Interviewer: What is the target, and where does the binder sit on it?

Designer: It is a WXG100 family type VII secretion target from Ruminococcus. The binder, a nanobody, is modelled against a helical surface that mixes charged and hydrophobic side chains. All structures and binding outcomes here are predictions, with no measurements behind them.

Interviewer: The target sequence is: MSEHTIRAQTEHPEEAILAFSKELGEYVDTMSRLFLQLKQEHANMHDFWRGEQYDRFSAFLDATVADAVKQLKLLHAMEGDLARKAKLLREAQRQ

The starting nanobody is: QVQLQESGGGLVQAGGSLRLSCAASGNTSGVNTMGWYRQAPGKEREFVAGIHRTDKRYADSVKGRFTISRDNAKNTVYLQMNSLKPEDTAVYYCAAGSLAFIFDYWGQGTQVTVSS

How do they meet?

Designer: Mainly through the binder's CDR2 and CDR3 loops, numbered here sequentially along the chain. In CDR2, Arg53 and Asp55 form salt bridges with target Asp29 and Arg33, respectively. In CDR3, Asp104 pairs with target Lys73.

Interviewer: What happens with Leu99 to Phe?

Designer: Leu99, in CDR3, rests against target Val69, Leu72 and Lys73. The candidate is predicted to bind worse than the start. It has no reliable pose, so I can only suggest that a rigid ring fits here less easily than leucine.

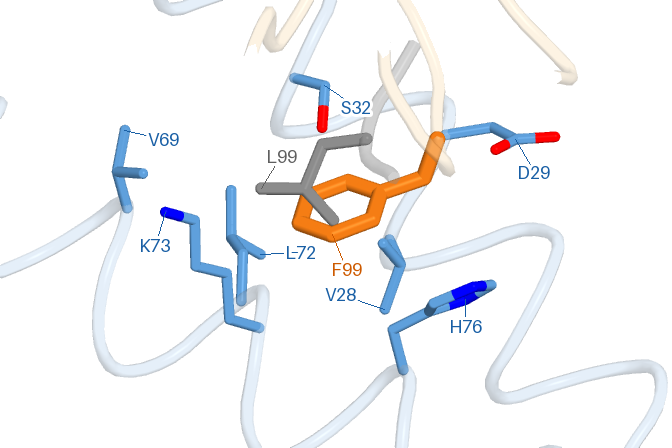
Leu99 to Phe, with the old side chain gray, the new one orange, and target residues including Val69, Leu72 and Lys73 blue. In every panel, a dashed line is a polar contact in that particular model; the text goes by what most predictions agree on, which may be fewer bonds.

Interviewer: And Arg57 to Trp together with Phe101 to Met?

Designer: Arg57, in CDR2, lies near another positive charge, target Arg33, while Phe101, in CDR3, grazes target Arg33 and Leu36. The pair ranks lower. Its placement is uncertain, and neither mutation can be blamed alone.

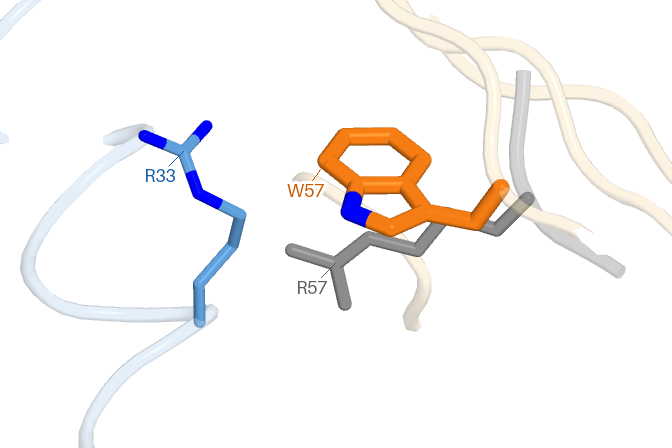
Arg57 to Trp beside target Arg33.

Interviewer: What about Phe101 to Arg?

Designer: Replacing the ring that brushes target Arg33 and Leu36 reduces predicted binding. No dependable pose emerges, though a positive charge would plausibly suit neither neighbor.

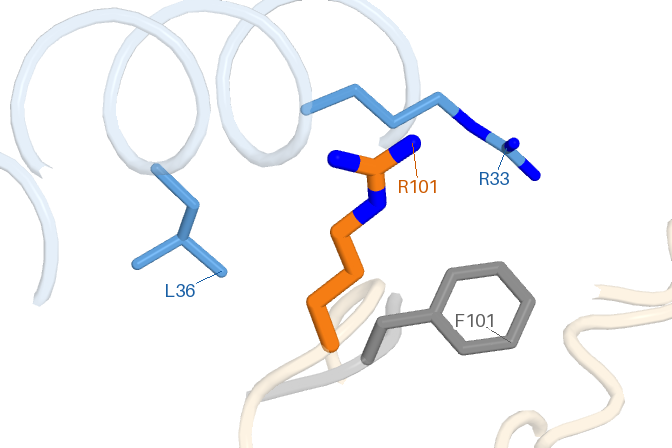
Phe101 to Arg with target Arg33 and Leu36.

Interviewer: In CDR1, how does Asn32 to Arg fare?

Designer: Asn32 hydrogen-bonds to target His76. The candidate comes out behind in the prediction. The long arginine may not reproduce that bond, but the modelled complex is too uncertain to tell.

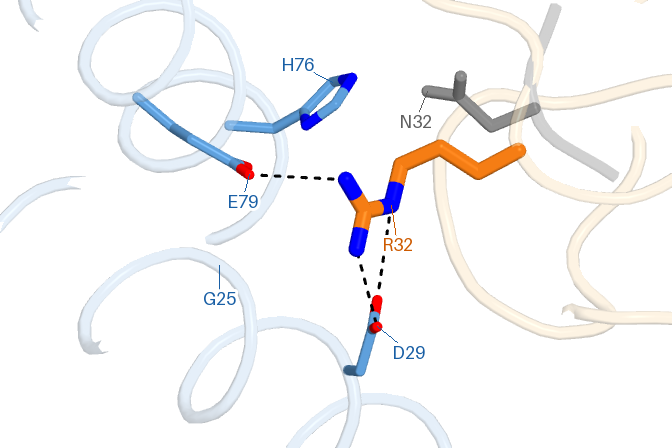
Asn32 to Arg near target Asp29, His76 and Glu79.

Interviewer: And Phe101 to Val?

Designer: This puts a small branched group where the ring skims target Arg33 and Leu36. It ranks lower, with no trustworthy pose. Hydrophobic character alone seems insufficient here.

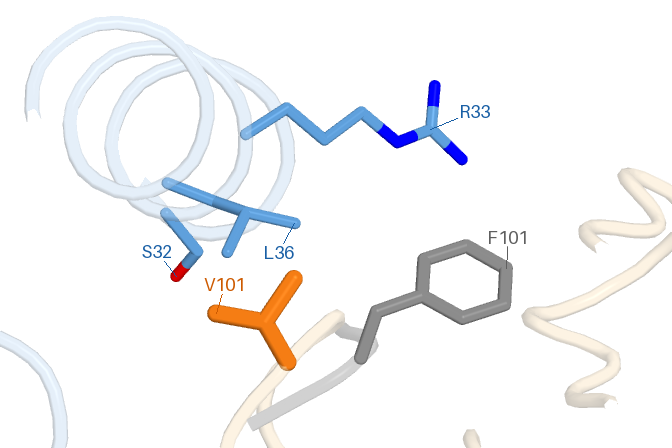
Phe101 to Val with target Ser32, Arg33 and Leu36.

Interviewer: What does His52 to Phe do?

Designer: His52, in CDR2, hydrogen-bonds to target Asp29. Predicted binding is improved, and this candidate becomes the current lead. Phe52 lies against target Asp29 and Arg33. The binder's framework residue Phe47 now meets target Leu36 and Gln40, and its Arg57 reaches Leu36 too, although its Asn32 loses the bond to target His76. Broader packing apparently outweighs the lost hydrogen bonds.

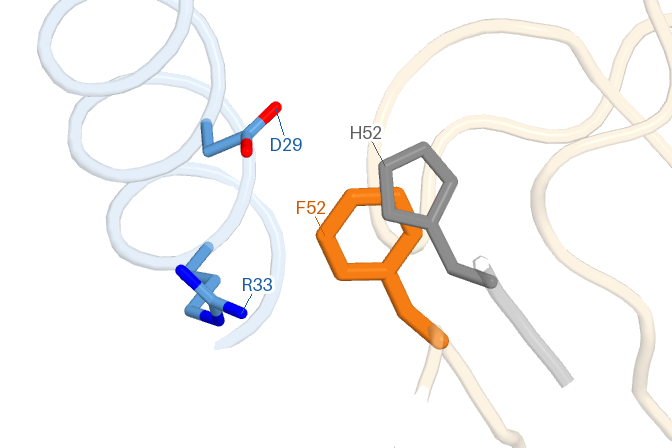
His52 to Phe beside target Asp29 and Arg33.

Interviewer: Building on that, what about Ile102 to His?

Designer: Ile102, in CDR3, touches target Val69. The candidate ranks far lower than the current lead. His102 sits against target Ser32 and hydrogen-bonds to its backbone. Binder Asn32 regains its bond, but Phe47 and Arg57 lose their packing. The new polar contact may favor a position that sacrifices the patch around target Leu36.

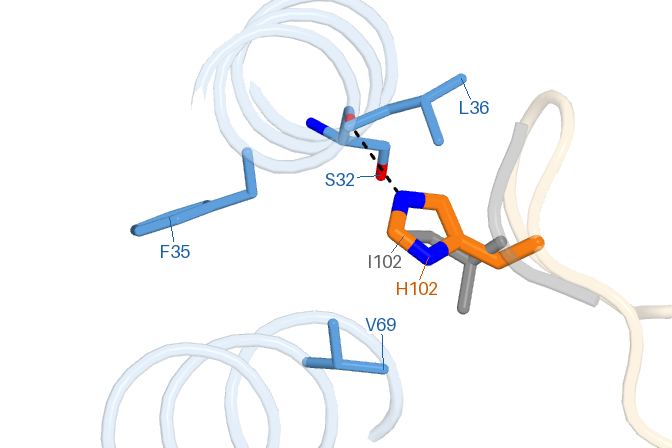
Ile102 to His among target Ser32, Phe35, Leu36 and Val69.

Interviewer: How about Asn32 to Gln with Asp55 to Ser?

Designer: In the current lead, Asn32 just reaches target His76, and Asp55 pairs with target Arg33. This candidate is predicted to bind worse. Gln32 finds no stable partner, and Ser55 hydrogen-bonds to Arg33. Binder Asp60 gains a bond to target Asn44, and Ile102 meets target Ser32. Losing the salt bridge could outweigh those gains, though the two mutations cannot be separated.

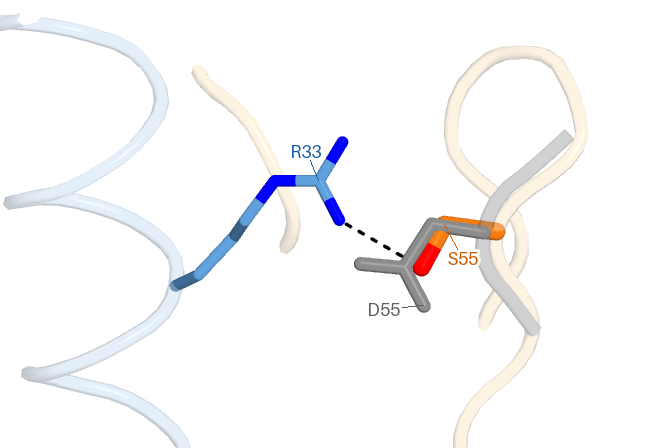
Asp55 to Ser beside target Arg33.

Interviewer: And Asn32 to Thr with Arg57 to Gly?

Designer: Asn32 grazes target His76, while Arg57 leans on target Leu36 despite the nearby like charge. Predicted binding is greatly reduced, and the binder cannot be placed reliably. Glycine removes the repulsion but also the packing side chain, and may loosen the loop. Threonine could contribute too.

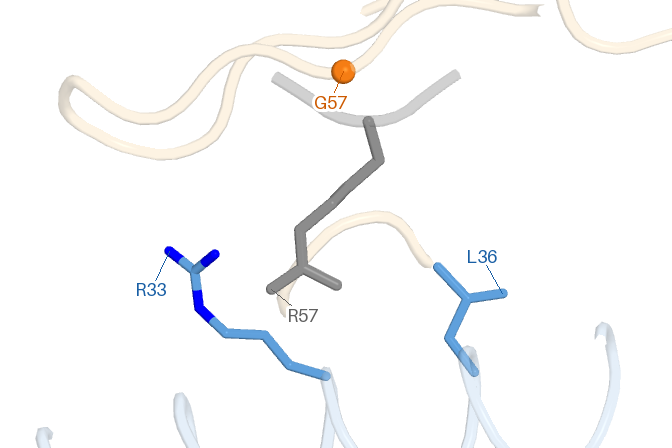
Arg57 to Gly with target Arg33 and Leu36.

Interviewer: What comes of Asn32 to Tyr plus Ala100 to Pro?

Designer: Both make only light contact, Asn32 with target His76, and Ala100, in CDR3, with target Asp29, Ser32 and Arg33. The candidate comes out far behind in the prediction. Tyr32 settles against target His76, and Pro100 against target Asp29 and Ser32, but binder Phe52 loses its packing and Arg53 its salt bridge. The local gains seem to come at CDR2's expense.

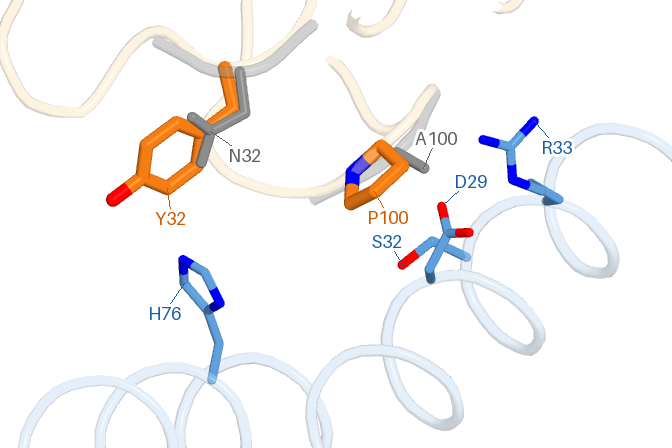
Ala100 to Pro and Asn32 to Tyr with target Asp29, Ser32, Arg33 and His76.

Interviewer: What about Phe52 to Gly?

Designer: That removes the ring lying on target Asp29 and Arg33. It ranks lower. Gly52 has no lasting contact, and binder Phe47 and Arg57 lose their packing. New contacts form with target Val69, His76 and Glu79, suggesting that the binder shifts without the ring.

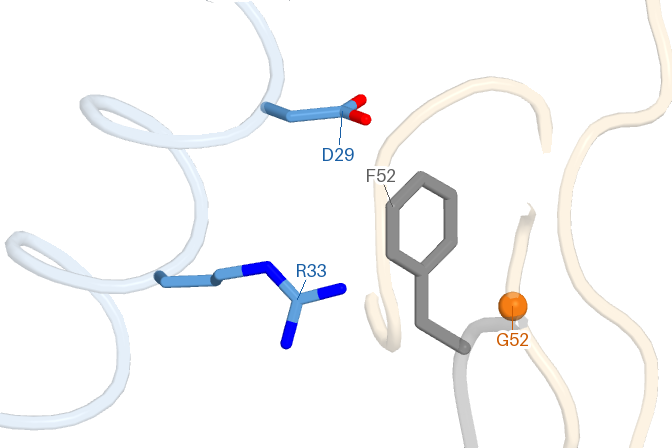
Phe52 to Gly beside target Asp29 and Arg33.

Interviewer: And Arg57 to Glu with Ile102 to His?

Designer: Arg57 touches target Leu36 close to target Arg33, and Ile102 touches target Val69. The candidate is predicted to bind better and becomes the current lead, with Phe52 retained. Glu57 packs against target Arg33 and Leu36, forms a salt bridge with that arginine and hydrogen-bonds to target Gln37. His102 stays on Val69. Binder Asp60 bonds to target Asn44, and Ala100 meets target Asp29 while its backbone bonds to target Ser32, though Phe52 leaves Arg33.

Only Glu57 distinguishes this from the earlier Ile102 to His candidate, so it earns the credit, probably by turning repulsion into attraction.

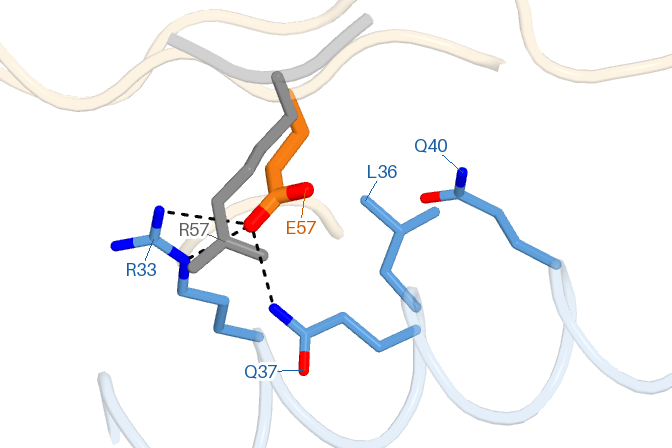
Arg57 to Glu among target Arg33, Leu36, Gln37 and Gln40.

Interviewer: From there, how do Phe52 to Asn and Glu57 to Asn fare together?

Designer: Phe52 rests on target Asp29, and Glu57 engages target Arg33, Leu36 and Gln37. The pair ranks far lower. Asn52 holds no steady contact, Asn57 keeps only Leu36, and the bonds to target Asn44 and Ser32 disappear. Contacts gained at target Glu79 and Val69 apparently cannot replace the ring and the charge.

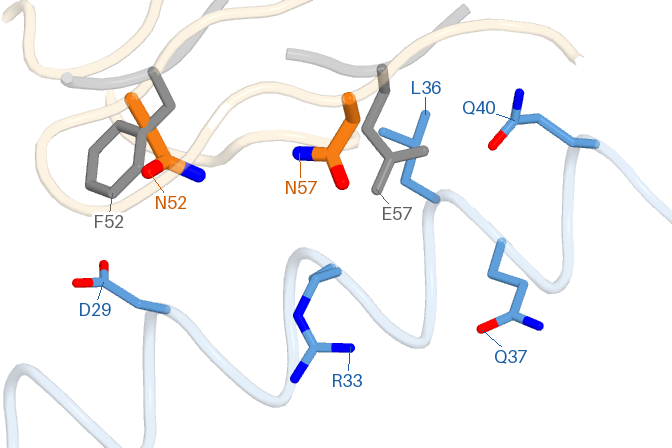
Glu57 to Asn and Phe52 to Asn with target Asp29, Arg33, Leu36 and Gln37.

Interviewer: What about Ala59 to Gln with Phe101 to Asp?

Designer: Ala59, in CDR2, brushes target Gln40, and Phe101 now packs against target Arg33 and Leu36. The candidate is predicted to bind much worse and has no credible pose. Burying a charge beside leucine may be costly, but Gln59 could share the blame.

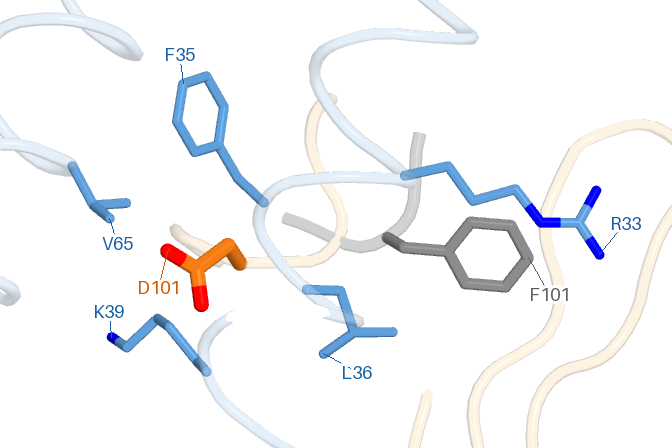
Phe101 to Asp, laid onto the earlier design's pose, with target Arg33, Phe35, Leu36 and Lys39.

Interviewer: And Phe101 to Met alone?

Designer: A flexible chain replaces the ring on target Arg33 and Leu36. Predicted binding is reduced. Met101 touches both residues, but binder Glu57 slips off Leu36 and Asp60 loses its bond to target Asn44. The ring's shape may support the surrounding contacts.

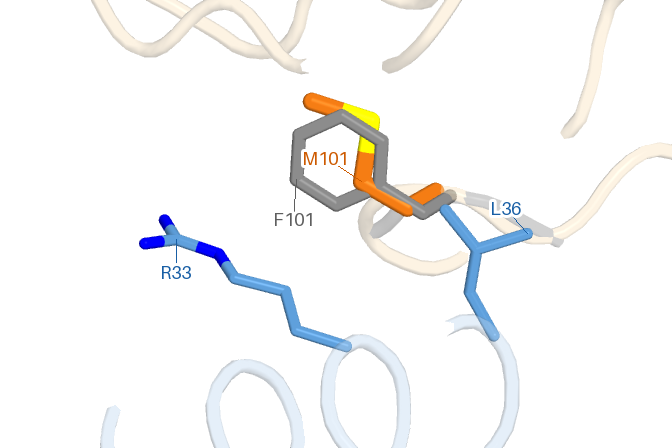
Phe101 to Met beside target Arg33 and Leu36.

Interviewer: What happens with Phe52 to His and Glu57 to Arg?

Designer: This restores the starting residues where Phe52 meets target Asp29 and Glu57 meets target Arg33, Leu36 and Gln37. It comes out far behind in the prediction. His52 bonds to Asp29 again, and Arg57 faces a like charge. Binder Ala100 and His102 gain packing, but Phe47 and Asp60 lose their contacts. That fits the idea that these CDR2 positions help seat the framework.

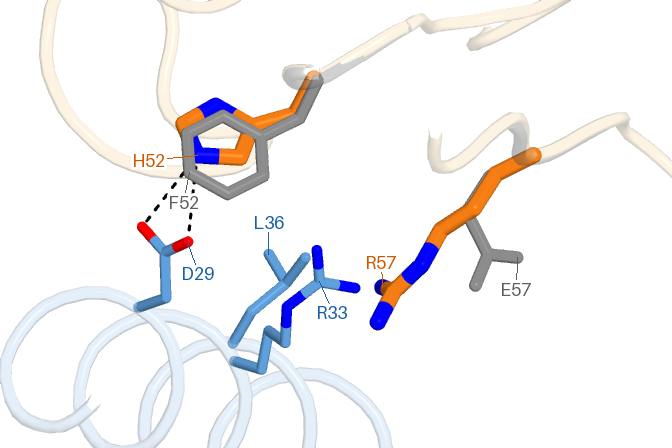
Glu57 to Arg and Phe52 to His, with the old binder laid onto the new pose, near target Asp29, Arg33 and Leu36.

Interviewer: Which design is best overall?

Designer: The one carrying His52 to Phe, Arg57 to Glu and Ile102 to His. It is predicted to bind far better than the start, with moderate confidence in the modelled interface.

Its sequence is: QVQLQESGGGLVQAGGSLRLSCAASGNTSGVNTMGWYRQAPGKEREFVAGIFRTDKEYADSVKGRFTISRDNAKNTVYLQMNSLKPEDTAVYYCAAGSLAFHFDYWGQGTQVTVSS

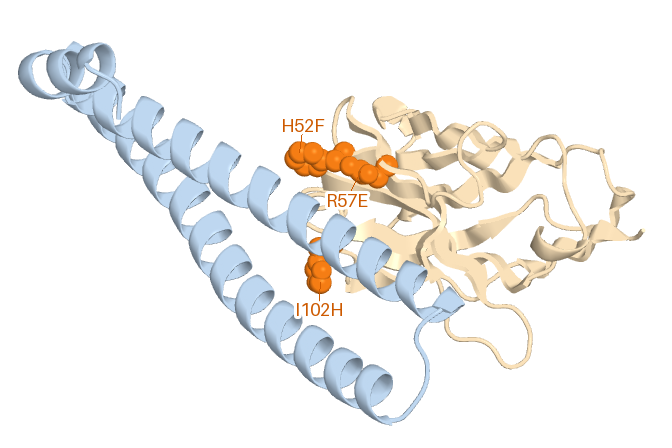
The final complex, with the target pale blue, the binder pale orange and side chains that differ from the start as orange spheres.

Interviewer: So what does this target want from a binder?

Designer: The predictions favor acidic residues at binder positions 55 and 57 around target Arg33, with phenylalanine at 52 against target Asp29 and at 101 against target Arg33 and Leu36. Leucine is preferred to phenylalanine at binder position 99, beside target Leu72, Lys73 and His76. Binder Arg53 and Asp104 supply further salt bridges, while Phe47 and Asp60 extend the interface onto the framework, though none of these is varied. His102 is accommodated alongside Glu57, with no demonstrated benefit of its own.

The predictions discourage placing positive charge beside target Arg33, replacing either ring at 52 or 101 with the alternatives tried, and gaining a local contact at the cost of CDR2's contacts or the packing around target Leu36.